Scientist: The target is the serine/threonine-protein kinase BtrW: MPIVCVDAVKENLPNVIEFATKTLGENADGKLIFELELICEEVFVNICNYAYGENVGKAEIEVSKLSDSIVIKFIDSGKKFNPLEIAEPNIHAPLEERSIGGLGIFMTKKLSDALSYERSNGKNIFTITKNF

The starting nanobody, numbered sequentially like the target, is: ELQLVESGGGLVQAGGSLTVSCAASGFPVDSVVTGWSRQAPGKERELVAGIFRSGYLFYADTVKGRFTISRDNAKNTLYLQMNSLKPEDTAMYYCARLPPGPTVDPPYEWYWGQGTQVTVSG

In silico complex, binder last:
């Protein structure tokens, strides 16, 4: 089961994206790749921003490719933080009136076929499933 | 009011260069995914380049190595520098952002500007 461990800093986002997308193989659909890139950005940047305060911690990314889906786990040892608890934006308001906060996780919920959060053994584990 | 206003299109010879720009208002340009799409006559709209909030860059295979997307957060402006232009690059170029739409469904559609025409002759 492929896993990578990186410092939780935004500069490592390209490494995270490359790791997740290479697991799909060379013939992966371009839309699937783009949507996974969006999901990876939101989830990983949340770890960078919230898990370790001003300190640099580690993030582990575990990728499982199944016959009809990909499952990605984002794991950190930072403070307890469930991104699914971020308030949803008011998507019924005109775009110019919408708050910027929460748009990323709202998109992640809509782009994923399943997602979940758990806190286990001192770790935050955020899991997404994307069907293909 | 949320606006994307493209400019800088025009006529250019094949092999030439052109930069188009997009003035964004109503939101910080680095707070969402932004990019450029294009639509040639009789063709479907194609996303050609994007910038994620983090600064991560996306390019379609048809433009890699020739186009460069960038943004200036202080001016709230997105740019697409197009080099080594080909007649096949002739299209209306649209600035885009990827937010939830103004409706509930589908919330992941791009929001587009009015476009700027790029015509590559020869």

Colleague: Every structure and every effect on binding here is a model's prediction, with no experiment behind it.

Scientist: Binder Pro107, in CDR3, rests against target Phe106. How does the P107R variant bind compared with the starting design, our reference?

Colleague: It is predicted to bind more weakly. No reliable pose emerges, though a flexible, charged arginine may be a poor substitute for a rigid, nonpolar ring.

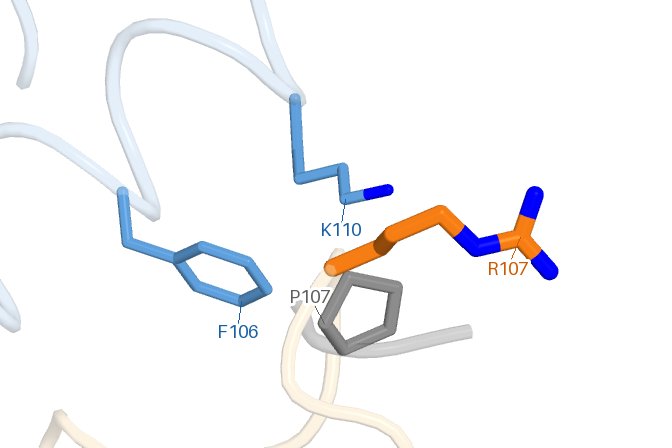
P107R near target Phe106 and Lys110, with the old side chain gray, the new one orange and target residues blue. Here and below, any dashes link polar atoms that lie close in one sampled model; the text goes by what most predictions agree on, which may be fewer bonds.

Scientist: In CDR2, Arg53 forms salt bridges with target Glu41 and Glu42, and both it and binder Ser54 hydrogen-bond to Glu41. Do R53K and S54H together make a weaker binder?

Colleague: Yes, far weaker in the prediction, with an uncertain pose. The hydrogen bonds around Glu41 may be disrupted, but neither change can be blamed alone.

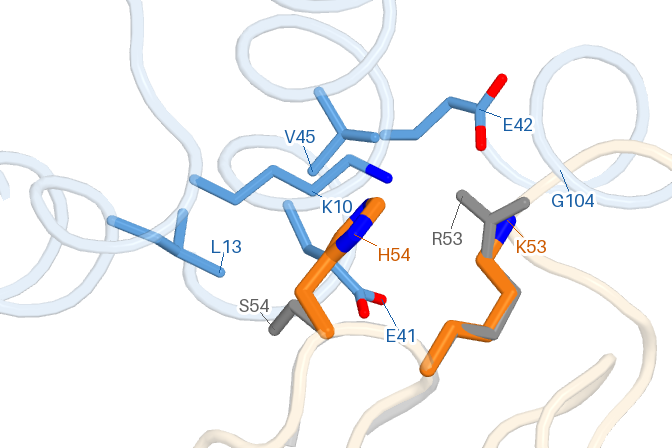
R53K and S54H laid onto the reference pose, near target Glu41, Glu42 and Val45.

Scientist: Leu98 in CDR3 nestles against target Phe34, Leu38 and Met107. What happens with L98K?

Colleague: Predicted binding gets much weaker. The variant cannot be placed with confidence, but burying a charge among those hydrophobic side chains is probably costly.

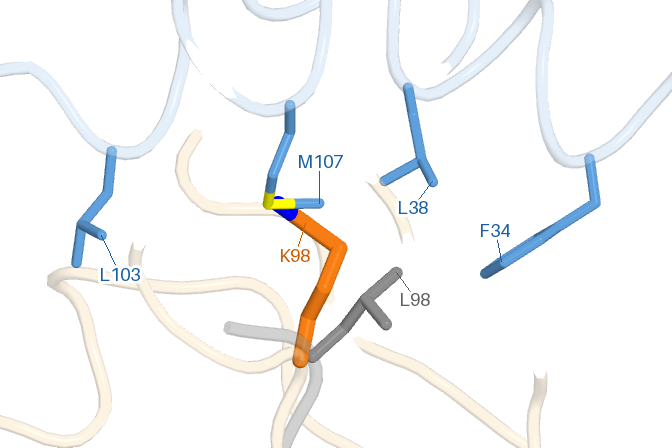
L98K laid onto the reference pose, among target Phe34, Leu38, Leu103 and Met107.

Scientist: Tyr56 in CDR2 lies against target Pro14 and Ile17. Does the Y56I variant bind less well?

Colleague: Yes, less well, by the prediction. Its pose is unresolved, though the shorter isoleucine may lack the reach of tyrosine's ring and hydroxyl.

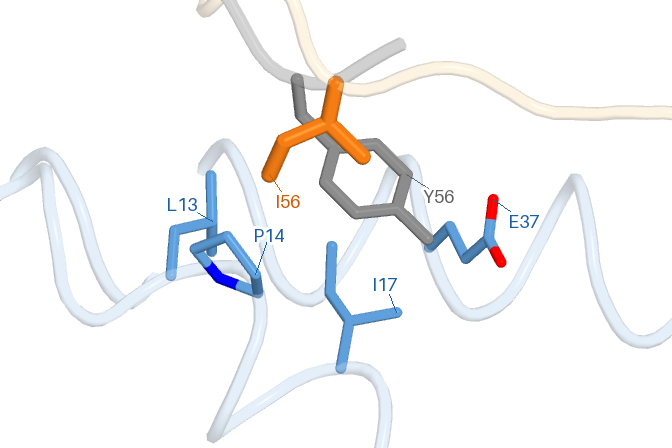
Y56I beside target Leu13, Pro14, Ile17 and Glu37.

Scientist: Arg97 in CDR3 has no consistent contact with the target. Is R97E harmful or helpful?

Colleague: Neither, apparently: computed binding is about the same, so Arg97 stays. The pose shifts, bringing Glu97 against target Leu103 and binder Phe27 against target Ile100, while binder Trp110 leaves target Phe34. Gains and losses may cancel.

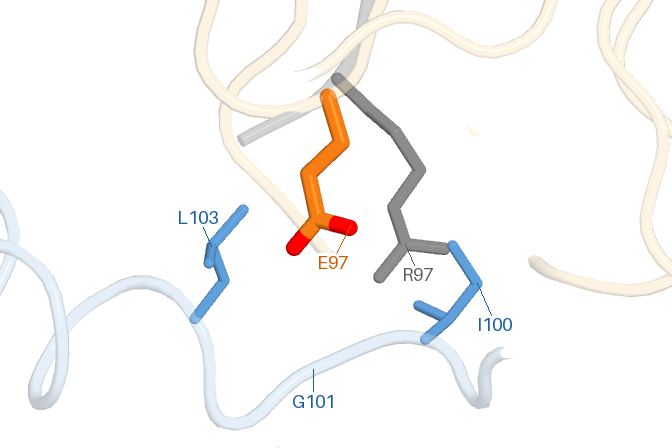
R97E near target Ile100, Gly101 and Leu103, with the old binder laid onto the new pose.

Scientist: Val104 in CDR3 also lacks a lasting target contact. How does V104M compare with the reference?

Colleague: It is expected to bind much as the reference does, and is not kept. Methionine finds no steady partner either, which probably explains the indifference.

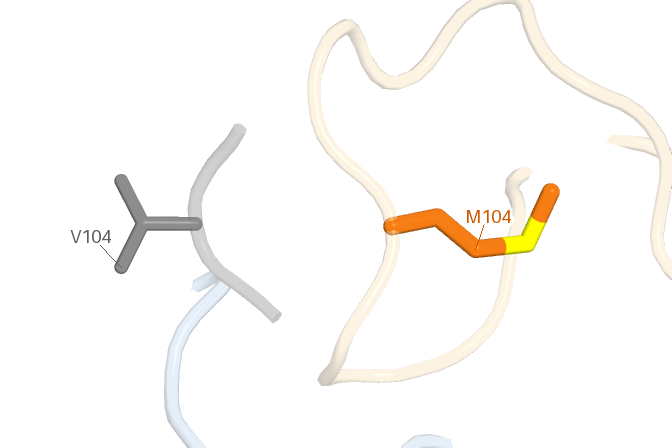
V104M with the old binder laid onto the new pose and no target residue close enough to draw.

Scientist: Trp110 in CDR3 leans on target Phe34. Does W110M weaken the binder?

Colleague: Yes, the predicted loss is large. There is no dependable pose, but a thin methionine plausibly cannot replace a broad aromatic face against Phe34.

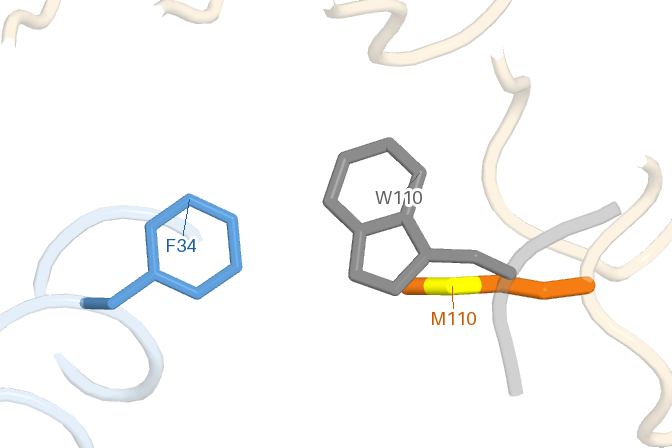
W110M laid onto the reference pose, beside target Phe34.

Scientist: Pro99 in CDR3 only grazes target Met107. What happens to binding if we go with P99D?

Colleague: It improves greatly in the prediction, and this variant becomes the reference. Asp99 sits against target Leu95. Binder Asp105 gains a salt bridge to target Lys31, although it also nears the like-charged Glu35, and binder Pro107 trades target Phe106 for Leu111. Removing the proline may let the loop settle differently, so the benefit need not come from the new charge.

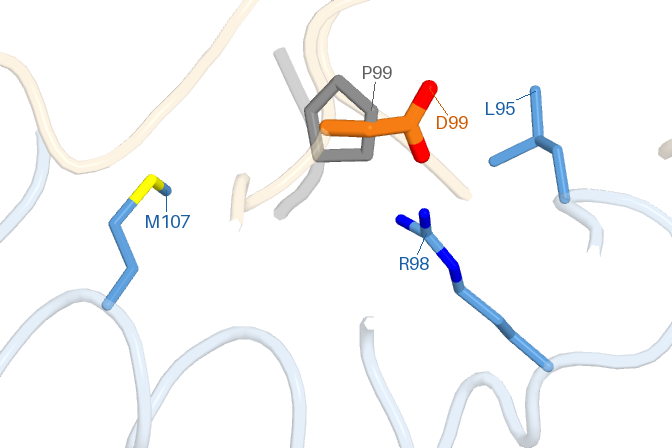
P99D near target Leu95, Arg98 and Met107.

Scientist: Phe52 in CDR2 covers target Phe34, Glu37, Leu38 and Glu41. Does F52R bind less well than the new reference?

Colleague: Yes, far less well, as modelled. Arg52 forms salt bridges with both glutamates but loses Phe34, while binder Arg53 loses its bonds to Glu41 and binder Tyr56 its hydrogen bond to Glu37. The new charge pairs seem to displace existing bonds while sacrificing aromatic packing.

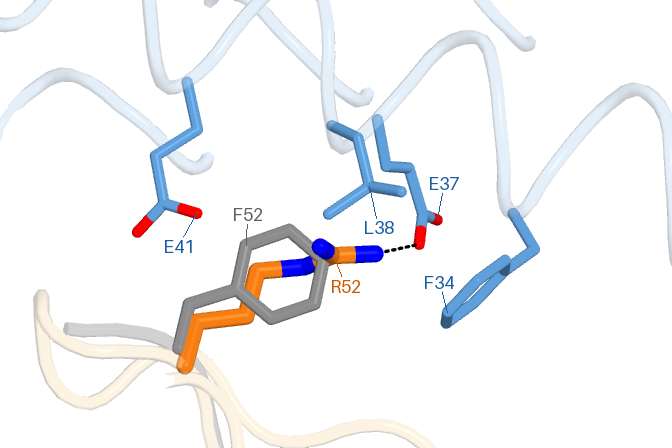
F52R against target Phe34, Glu37, Leu38 and Glu41.

Scientist: With Phe52 on that patch and binder Arg53 paired with target Glu41 and Glu42, is F52T plus R53H harmful or helpful?

Colleague: Very harmful, the prediction says. Thr52 touches only Glu41, with a hydrogen bond, and His53 scarcely reaches either glutamate. Binder Leu98 also loses target Leu38. The missing ring is a plausible cause, but the two changes are not separated.

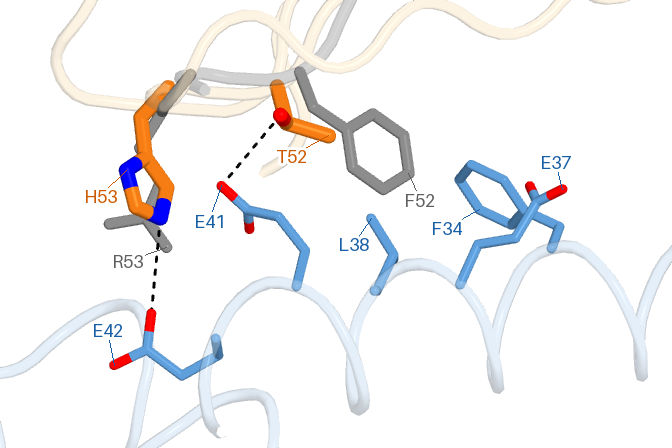
F52T and R53H near target Phe34, Glu37, Leu38, Glu41 and Glu42.

Scientist: In CDR3, Arg97 now brushes target Leu95, while Tyr108 contacts target Phe34, Met107 and Leu111 and hydrogen-bonds to Glu35. How does the variant with R97W and Y108W bind?

Colleague: Much more weakly than the reference, by computation. Trp97 rests on Leu95, and Trp108 still touches Phe34 and Glu35 but loses the hydrogen bond, Met107 and Leu111. Tyrosine may fit this spot better, although either tryptophan could contribute to the loss.

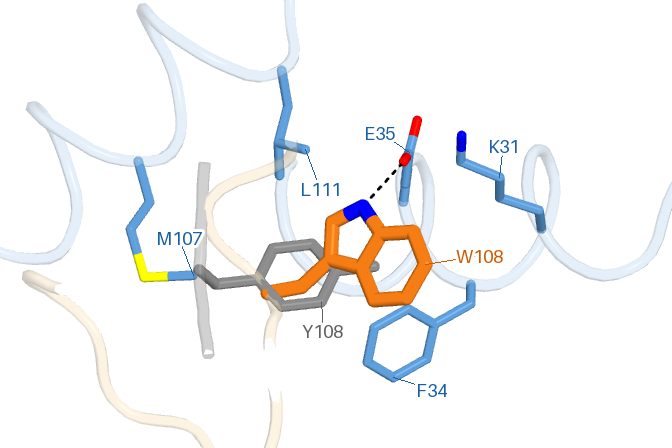
Y108W among target Lys31, Phe34, Glu35, Met107 and Leu111.

Scientist: Binder Arg53 has salt bridges to target Glu41 and Glu42, plus a backbone hydrogen bond to Glu41. Does R53P make this a weaker binder?

Colleague: No, a stronger one is predicted, and it becomes the reference. Pro53 hardly meets Glu41, while binder Tyr108 gains target Leu38. The local contacts don't explain the improvement. Perhaps proline holds CDR2 in a favorable shape, and the salt bridges are worth little.

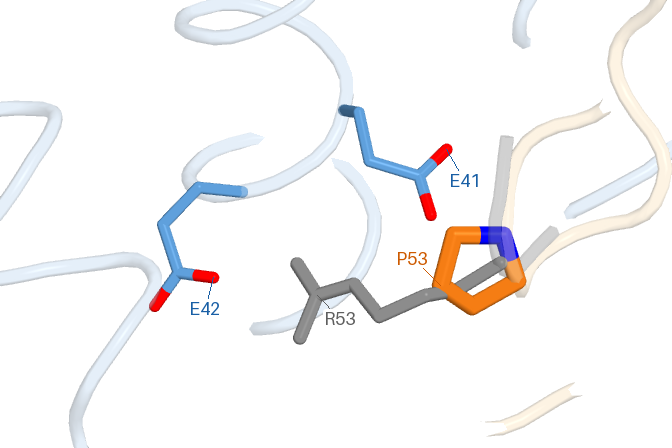
R53P beside target Glu41 and Glu42.

Scientist: Binder Tyr56 now lies along target Leu13, Pro14 and Ile17 and hydrogen-bonds to Glu37. What happens with Y56I in this setting?

Colleague: Predicted binding gets weaker again. Isoleucine keeps the nonpolar contacts but loses Glu37 altogether, suggesting that tyrosine's value lies in spanning both the hydrophobic patch and the glutamate.

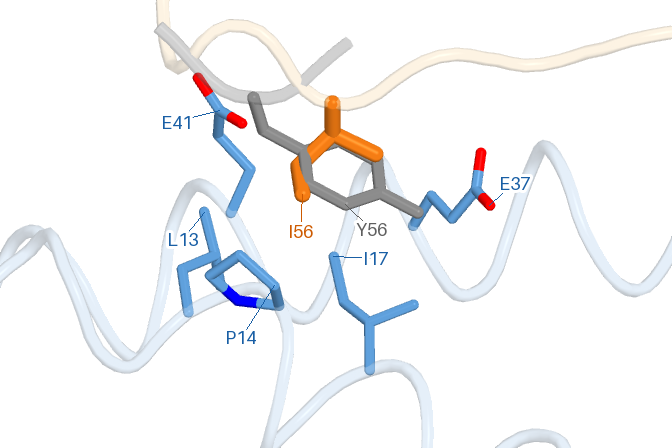
Y56I near target Leu13, Pro14, Ile17, Glu37 and Glu41.

Scientist: Phe58 in CDR2 touches target Phe34, and Tyr111 in CDR3 now has no steady partner. Does the variant with F58R and Y111R bind less well?

Colleague: No, it is predicted to bind better, and both changes join the reference. Arg58 keeps Phe34 and adds a salt bridge to target Glu37, while Arg111 makes no lasting contact. Binder Pro107 also gains target Met107. Adding a charge pair without giving up packing is a likely reason, but neither change is tested alone.

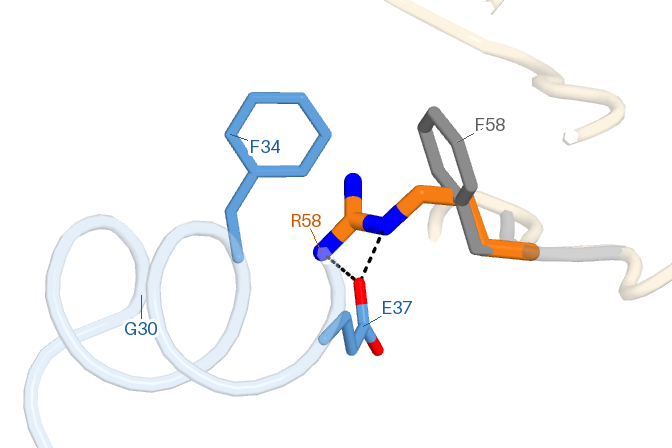
F58R beside target Gly30, Phe34 and Glu37.

Scientist: Binder Phe52 still covers target Phe34, Glu37, Leu38 and Glu41. On this reference, is F52R harmful or helpful?

Colleague: Harmful again, with a large computed loss. Arg52 pairs with both glutamates and gives up Phe34, binder Tyr56 loses Glu37, and binder Tyr108 loses Leu38. Despite the nearby acids, this position appears to need a nonpolar ring.

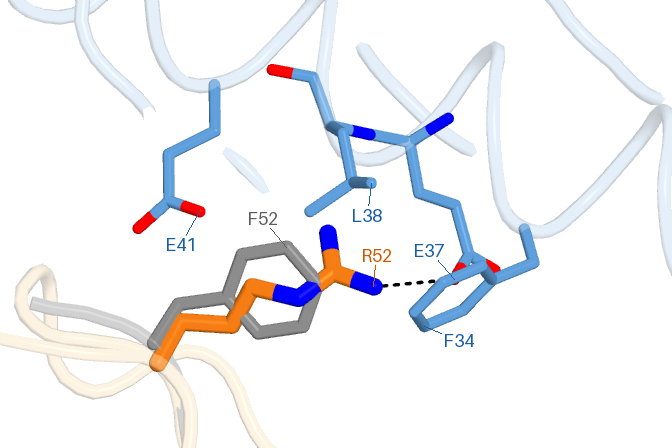
F52R among target Phe34, Glu37, Leu38 and Glu41.

Scientist: Take that same Phe52 along with binder Tyr56, which spans target Leu13, Pro14, Ile17 and Glu37. How does F52Y with Y56S compare?

Colleague: It is expected to bind far more weakly, and gives no trustworthy pose. Serine is probably too small to cover Tyr56's patch, and an added hydroxyl at 52 might be hard to accommodate. Their shares of the loss are unknown.

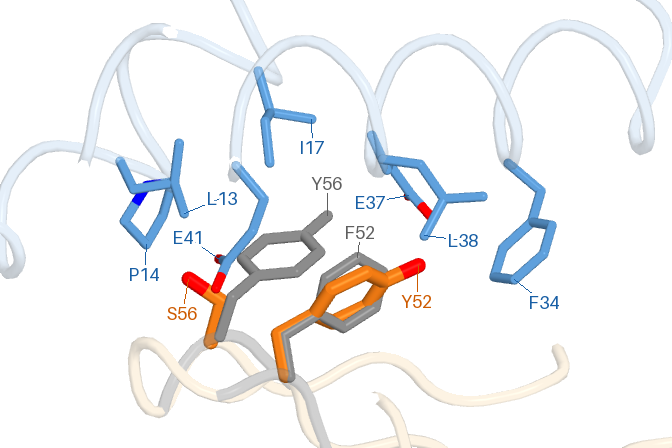
F52Y and Y56S laid onto the reference pose, near target Leu13, Pro14, Ile17, Phe34 and Glu37.

Scientist: Pro106 in CDR3 just skims target Lys31 and Glu35. Does P106T weaken binding?

Colleague: No, predicted binding is roughly unchanged, and Pro106 stays. In a shifted pose, binder Thr106, Pro100 and Thr103 make backbone hydrogen bonds to target Lys110. Binder Asp105 loses its salt bridge to Lys31 but escapes Glu35. It looks like an even trade.

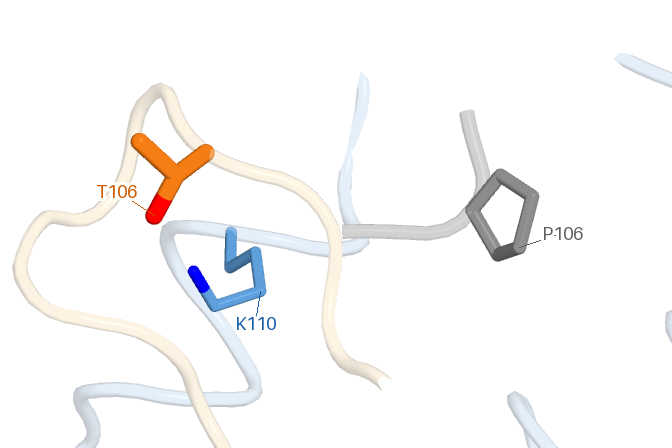
P106T beside target Lys110, with the old binder laid onto the new pose.

Scientist: Binder Ser54 hydrogen-bonds to target Glu41 through both backbone and side chain. What happens with S54V?

Colleague: Modelled binding gets weaker. Valine touches target Lys10 and Leu13 instead, and the bonds to Glu41 are gone. It has no hydroxyl to offer the carboxylate, and the new packing apparently does not compensate.

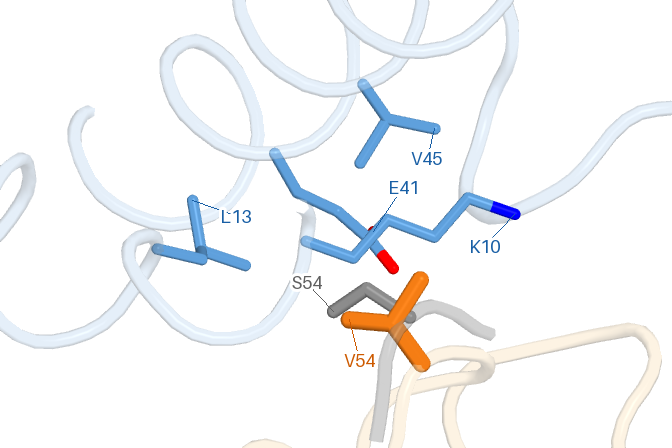
S54V near target Lys10, Leu13, Glu41 and Val45.

Scientist: Which variant ranks best overall?

Colleague: The one carrying R53P, F58R, P99D and Y111R, which is predicted to bind far better than the start and has a confidently modelled interface: ELQLVESGGGLVQAGGSLTVSCAASGFPVDSVVTGWSRQAPGKERELVAGIFPSGYLRYADTVKGRFTISRDNAKNTLYLQMNSLKPEDTAMYYCARLDPGPTVDPPYEWRWGQGTQVTVSG

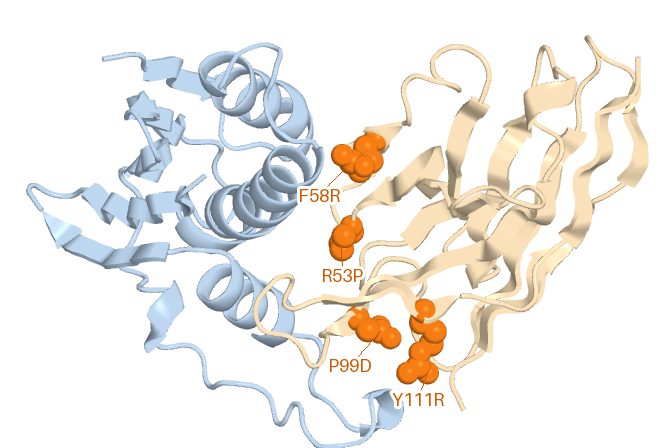
The whole final complex, with the target pale blue, the binder pale orange and side chains that differ from the start as orange spheres.

Scientist: So what does this target want from a binder?

Colleague: The predictions favor hydrophobic cover for the target helix bearing Phe34 and Leu38, supplied by binder Phe52, Leu98, Tyr108 and Trp110. Around that core, they favor well-placed polar partners for the same helix's glutamates: binder Ser54 for Glu41, Tyr56 for Glu37 and probably Tyr108 for Glu35. Tyr56 also reaches the target's nonpolar Leu13, Pro14 and Ile17. Arginine appears to suit binder position 58, beside Glu37, though its gain is seen only together with Y111R.

Loop shape seems to matter too, with proline preferred to arginine at binder positions 53 and 107, and aspartate to proline at 99. The predictions argue against a positive charge at 52 or 98, against trading the rings at 56 or 110 for smaller side chains, and against losing the hydroxyl at 54. Above all, they disfavor salt bridges gained at the cost of packing on target Phe34.